# Mutating a minibinder against zebrafish NUDT18

The surface this binder covered on NUDT18, an 8-oxo-dGDP phosphatase from zebrafish, consisted of an exposed beta strand, a neighboring helix with both charged and nonpolar side chains, and the tail of the chain. The binder was an 81-residue miniprotein. All structures and effects on binding described here were computed, and none was tested experimentally.

Target sequence: MDSQSSILEENLEKILRGEGLEFDSVAEQVDPVTLRKNVCYIVGAVIFNSKEEVLMVQEAKRECYGRWYLPAGRMEECESILEALQREVREEAGIDCQPITLLLVQEQGPRWVRFIFLAEETGGSLKTTAEADDESLQAHWWDRKSPLPLRAHDILSLIDAGLKYRRNPWFPVTQPVDFPCHVVCQRLFLTFISSRADADDRLWLLMSNNNTSHHPRLPIVVSFRTYISKAVSKLIEDCMPSSYISVHIRGILGVQHNGRIPGKTDGICFNTLVLLENTEEGAEIGSPPSLETDCYRWQEVTNQGLKAKIIERIKDGSVLPFQSL

Starting binder: SEKVRIVIIVEGSPEEIREFLKRVEEIEKGLPLWVVVIREGNRVYITIVGDPEEVKKLAEEILRIARELGLKVEVEIEVEK

Modelled complex:
Amino acid sequence: MDSQSSILEENLEKILRGEGLEFDSVAEQVDPVTLRKNVCYIVGAVIFNSKEEVLMVQEAKRECYGRWYLPAGRMEECESILEALQREVREEAGIDCQPITLLLVQEQGPRWVRFIFLAEETGGSLKTTAEADDESLQAHWWDRKSPLPLRAHDILSLIDAGLKYRRNPWFPVTQPVDFPCHVVCQRLFLTFISSRADADDRLWLLMSNNNTSHHPRLPIVVSFRTYISKAVSKLIEDCMPSSYISVHIRGILGVQHNGRIPGKTDGICFNTLVLLENTEEGAEIGSPPSLETDCYRWQEVTNQGLKAKIIERIKDGSVLPFQSL
Amino acid sequence: SEKVRIVIIVEGSPEEIREFLKRVEEIEKGLPLWVVVIREGNRVYITIVGDPEEVKKLAEEILRIARELGLKVEVEIEVEK
């Protein structure tokens, strides 16, 4: 095993554990995004007490006055995603919380991304009507059965995801990690699996050749004004000009964000797990598609332990869900 | 060049999406077009690039299949220079 293979395997393990990697340069020159100018990030919390009642806040805004919702709000400058979550829960519900894991990332392109967390109460006191302000009127634990006038019903599936995860987690704990990023992008874990009836599965990853350190790097695709998930198609078009290519975005292995320097580190890197599906009738079974550029190459994963971990995540869907709205 | 790019976005149940993609692959076969399909949960993005007349023909067939299956559909058109 040479030093390049060892470095790659270490980096892949870090991403699989949700630890992330320092953000490198992107393939094209792009301007940094800026929070509240061309990106908007929202945090929301699913918090249960010992009775499995869910924390709810009563809205103070005129448009939804008196209706109930999860604690949620927009990220502010210079905050980490986790800091924004803790601030919003404290402001709206009076509760201190500790994030456990992301449950879901929702998106309508870089201008709207919502991070939904499972979190636990660690202190504070429920906000009462005597403490009502512009943020909220009060907070209560809801038994999920009693009638409650909801602001919107989209939160019901989020609450269910939180309950399901508490009972039987189906993906590893995944929290945002503190790495700066200047754009909204995806680092692609783009995989091809060869399955033959009489042999073990083989696994390839698409790697970028654009590095000066002699070790391969994972491809990055930048998102601008479209759905973030859709940006994968540009990379596919650039390197796999076969007449028909099909991929399946399985979900997110990790989220990287820092937010420390407004207008410079307001971006987010999603480490996205992508499966390249069978592309054409008559294509050679067991081989990934041909590449028409020197910018990328297929790298077979030969470490059996690492291969098994990656294939399990793909086949079981054991990843943080990524949902375009 | 005189290529066009169109993105067809569909949503449906997992069963409807599987049937939809099977039929799309069958009708795309052999056409002089670049087709990239991205599946994300119950949403599918189909990017078609090529000659305007060929793109229009394939897009119309894909939309017909989506309508037959009762899928939600959105279309974006991008003209390449």

In the starting model, the binder's second strand ran alongside target residues S243 to I249, joined to them by backbone hydrogen bonds. Its sheet faced the target helix bearing K230, S233, I236 and E237, and reached the tail at S324 and L325. Its first helix rested against target Y244. Each trial made one mutation in the best design so far.

Trial 1. V24I added a carbon to a valine in the binder's first helix that only grazed target Y244. With this mutation built in, the target was predicted to find the binder a far looser partner. The variant could not be placed reliably on the target, and the starting design stayed. So faint a contact did not explain so large a loss, although isoleucine may have crowded the binder's own packing.

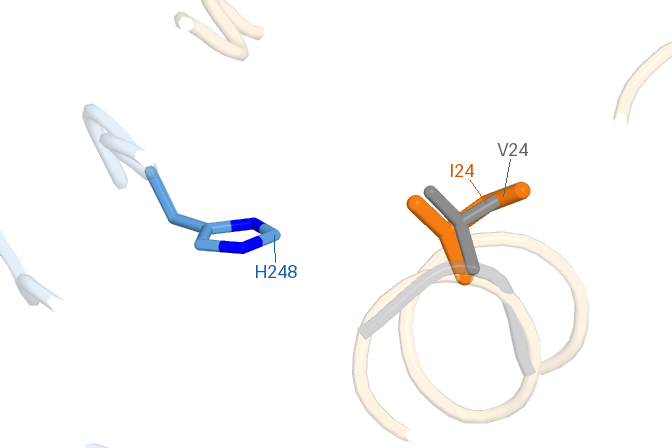
V24I with the old binder laid onto the new pose, showing the old side chain in gray, the new one in orange and target H248 in blue. The close-ups each come from a single predicted structure, whose polar contacts are dashed; the description keeps to bonds found in a majority of the models.

Trial 2. V37G removed a side chain from the binder's second strand, where valine lay against target Y244 and S246 and formed backbone hydrogen bonds with I245 and V247. Modeling suggested that this greatly loosened binding relative to the starting design. No dependable binding pose emerged. Glycine can still make backbone hydrogen bonds, but it offers little packing and is far more flexible, which probably undermined the strand pairing.

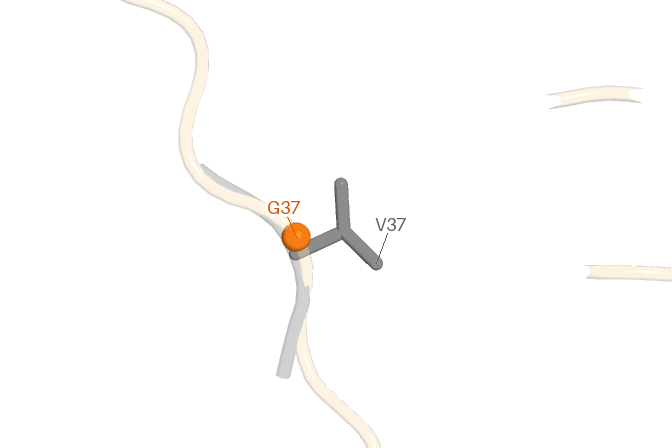
V37G with the old binder laid onto the new pose and no target residue near enough to draw.

Trial 3. V7W put a large aromatic ring on the binder's first strand, where valine touched target K230. The prediction: binding held about steady, so the starting design remained. Tryptophan also leaned on K230. Elsewhere, binder E40 gained contact with target F322, while binder R43 lost its hydrogen bond to the backbone of target L325. There seemed to be room for bulk here, but little reward for it.

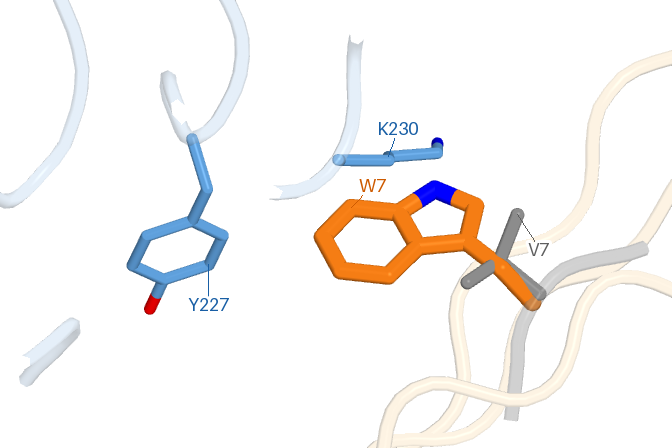
V7W shown with target Y227 and K230.

Trial 4. R5Q replaced a first-strand arginine, which formed a salt bridge with target E237, with neutral glutamine. The target was expected to find this variant a much looser partner than the starting design. The model gave no trustworthy pose, and the mutation was dropped. A positive charge facing E237 was probably an important anchor in this design, and glutamine could not supply it.

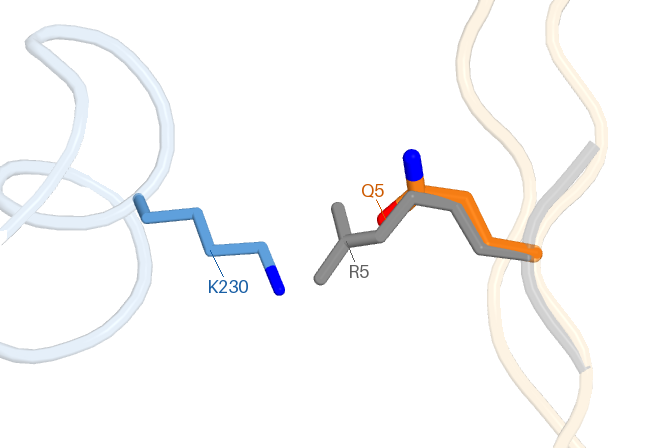
R5Q with the old binder laid onto the new pose, shown with target K230.

Trial 5. V7E placed an acidic side chain where the first-strand valine rested against target K230. The modeled complex suggested that it tightened binding, and this variant became the best design so far. The glutamate formed a salt bridge with K230, and binder E40 picked up contact with target F322. Since V7W had brought the same F322 contact without benefit, charge pairing was the likelier source of the gain.

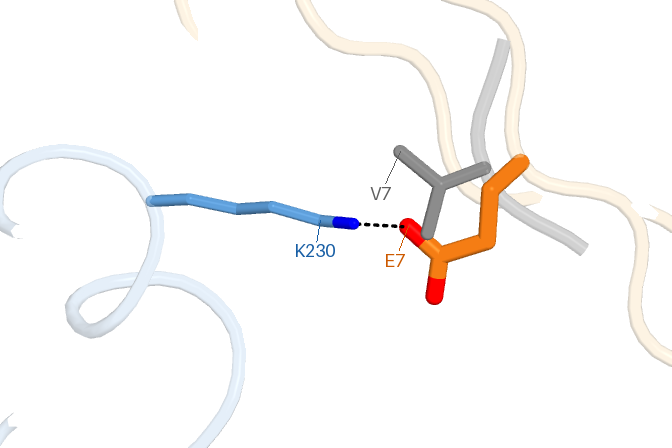
V7E shown with target K230.

Trial 6. V36M lengthened a second-strand side chain that sat against target I236. The computed result: binding stayed about level with the best design so far, and valine was retained. Methionine reached both S233 and I236 on the target. Binder E25 and W34 gained contacts, while binder I38, E40 and R43 each lost some, so the changes may simply have canceled out.

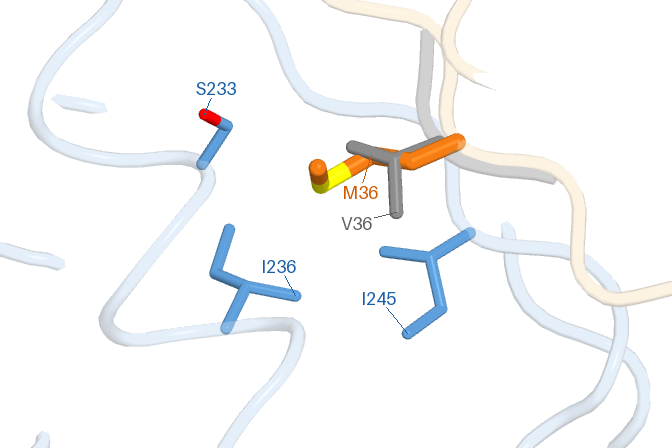
V36M shown with target S233, I236 and I245.

Trial 7. V49D introduced aspartate on the binder's third strand, replacing a valine that had no consistent contact with the target. Carrying this mutation, the binder was predicted to be a far looser partner, and the variant was set aside. It had no reliable pose from which to read contacts. Aspartate suits beta strands much less than valine does, and its charge may also have been repelled by target E237.

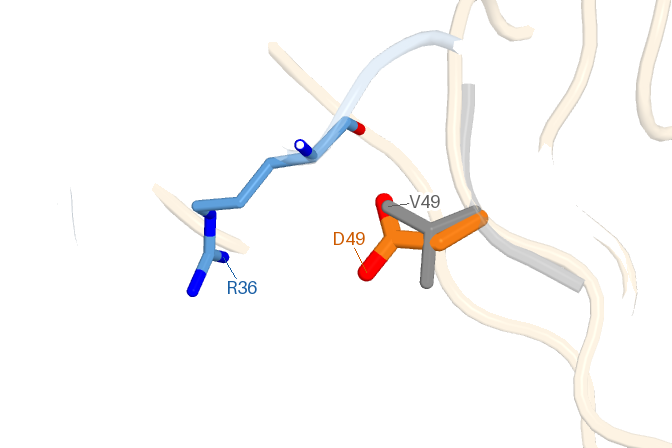
V49D with the old binder laid onto the new pose, shown with target R36.

Trial 8. V49Q exchanged the same valine, which lacked a steady target partner, for a longer, neutral polar residue. The modeled complex suggested that binding probably loosened, so valine stayed. Glutamine only brushed target E237. Binder E40 gained packing against target S229, but binder R43 lost its hold on target L325. Glutamine may have given up valine's preference for strands without earning a useful interaction in return.

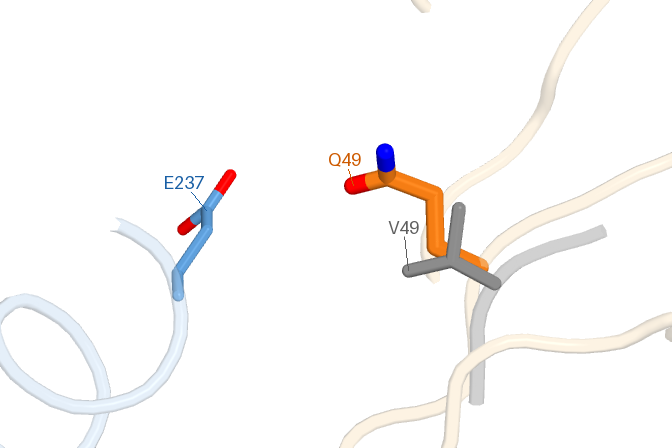
V49Q shown with target E237.

Trial 9. V49R put a long, positively charged side chain in place of that unengaged valine. The prediction: binding improved over the best design so far, and V49R was carried forward with V7E. The arginine formed a salt bridge with target E237. Charge offered a consistent reading of this position, since near that glutamate an acid fared far worse, a neutral amide probably worse, and a base better.

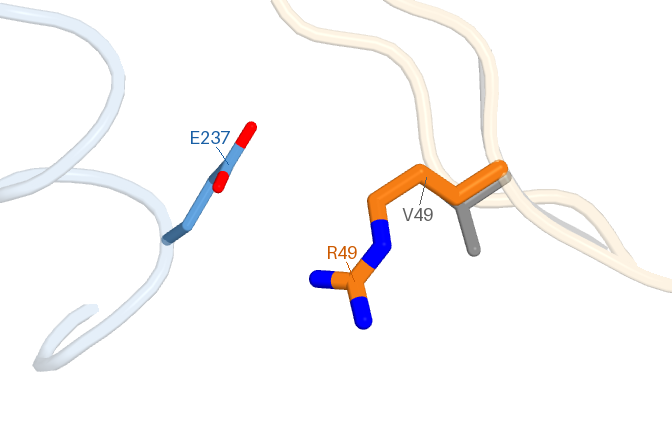
V49R shown with target E237.

Trial 10. E28G removed a glutamate side chain in the binder's first helix that lay against target Y244. With glycine there, the target was predicted to find the binder a tighter partner, and the mutation was kept. Glycine itself hardly reached Y244, but binder K29 now settled against that ring, while binder W34 and R49 gained packing against target I236 and E237, respectively. Glycine usually destabilizes a helix, but clearing away the glutamate may have let its neighbors fit more closely.

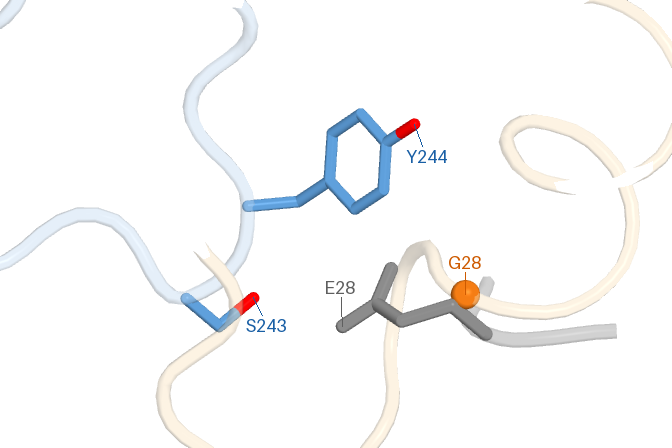
E28G shown with target S243 and Y244.

Trial 11. R43W replaced a third-strand arginine that lay along target S324 and L325 and hydrogen-bonded to the L325 backbone. The modeled complex suggested that this loosened binding, so arginine stayed. Tryptophan made only glancing contact with S324. Binder E40 lost its contact with target Q323 and its hydrogen bond to the S324 backbone. The weaker grip on the tail apparently outweighed both new packing between binder I38 and target V232 and the relief of a like-charge approach between binder E40 and target E107.

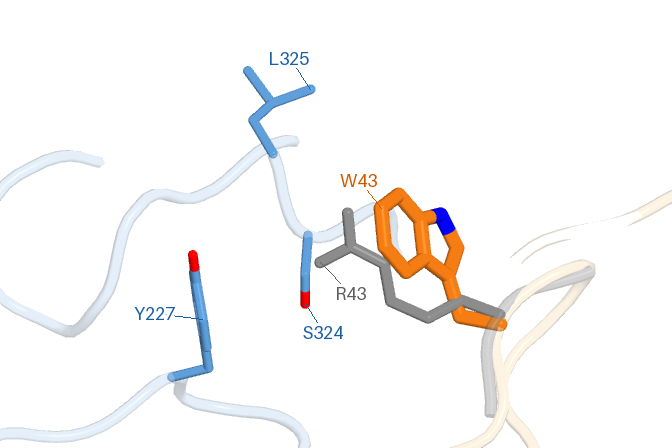
R43W shown with target Y227, S324 and L325.

Trial 12. T47E put glutamate on the third strand, where threonine only just reached target S233. The target was expected to find this binder a slightly tighter partner, and the mutation joined the best design so far. The glutamate formed a salt bridge with target K230 and a hydrogen bond with S233, and binder I38 gained contact with target V247. The benefit may have been small because K230 already had an acidic partner in binder E7.

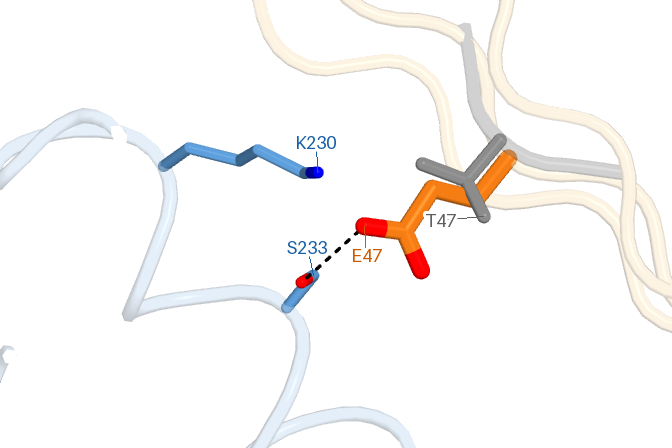
T47E shown with target K230 and S233.

Trial 13. G30D added an acidic side chain to a binder loop, at a glycine that skimmed target S243. The computed outcome: binding was essentially unchanged, and glycine was retained. Aspartate made similarly faint contact with S243. The salt bridge between binder E7 and target K230 disappeared with no evident cost, perhaps because binder E47 also paired with that lysine.

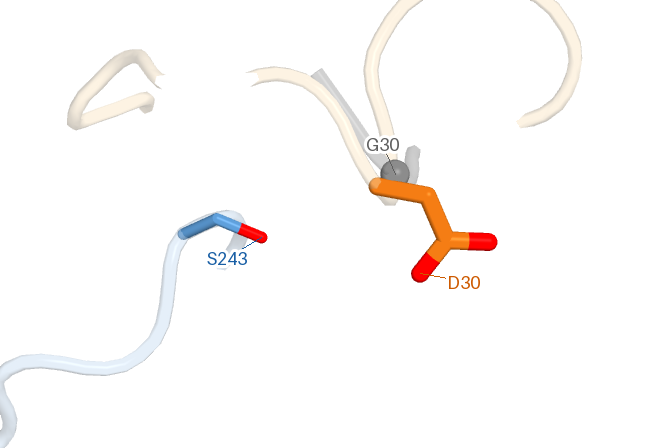
G30D shown with target S243.

Trial 14. R39W changed a second-strand arginine that rested on target H248 and made backbone hydrogen bonds with V247 and I249. The modeled complex suggested no real change in binding, and the mutation was not kept. Tryptophan preserved those contacts, as might be expected where the backbone does much of the work. Binder E25 and K29 gained hydrogen bonds to target N278, while binder E25 and W34 lost packing against target Y244 and I236. Binder R5 also lost its salt bridge to target E237 and came near K230, a shift that binder R49 may have cushioned.

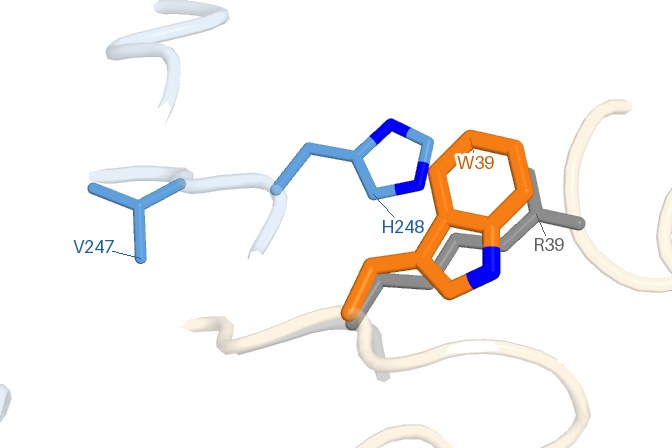
R39W shown with target V247 and H248.

The best design overall came from trial 12 and carried V7E+E28G+T47E+V49R. It was predicted to bind far better than the starting design, and its interface was modeled with confidence.

Final binder: SEKVRIEIIVEGSPEEIREFLKRVEEIGKGLPLWVVVIREGNRVYIEIRGDPEEVKKLAEEILRIARELGLKVEVEIEVEK

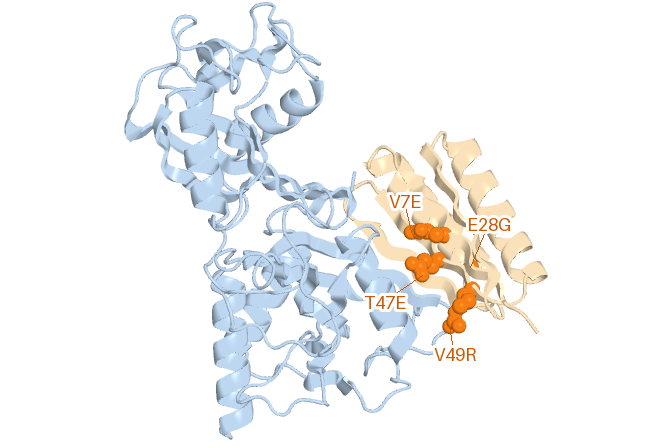
The whole final complex, with the target in pale blue, the binder in pale orange and the side chains that differ from the start as orange spheres.

Against this target, the predictions favored a binder built around strand pairing. Binder V35, V37 and R39 supplied backbone hydrogen bonds to the target between S243 and I249, while nonpolar W34, V36 and I38 covered the adjacent helix. Position 37 did far better with valine than with glycine, whereas position 36 tolerated methionine and position 39 tolerated tryptophan.

Around that strand, the models favored complementary charges: glutamates at binder positions 7 and 47 for target K230, and arginines at 5 and 49 for target E237. They also preferred arginine to tryptophan at 43, where it held the target's tail together with binder E40 and Y45, and glycine to glutamate at 28, beside target Y244. The predictions argued against glutamine at 5, aspartate and probably glutamine at 49, and even the small step from valine to isoleucine at 24. Added bulk alone brought no predicted gain, and most of the improvement came at positions where a side chain met an opposite charge on the target helix.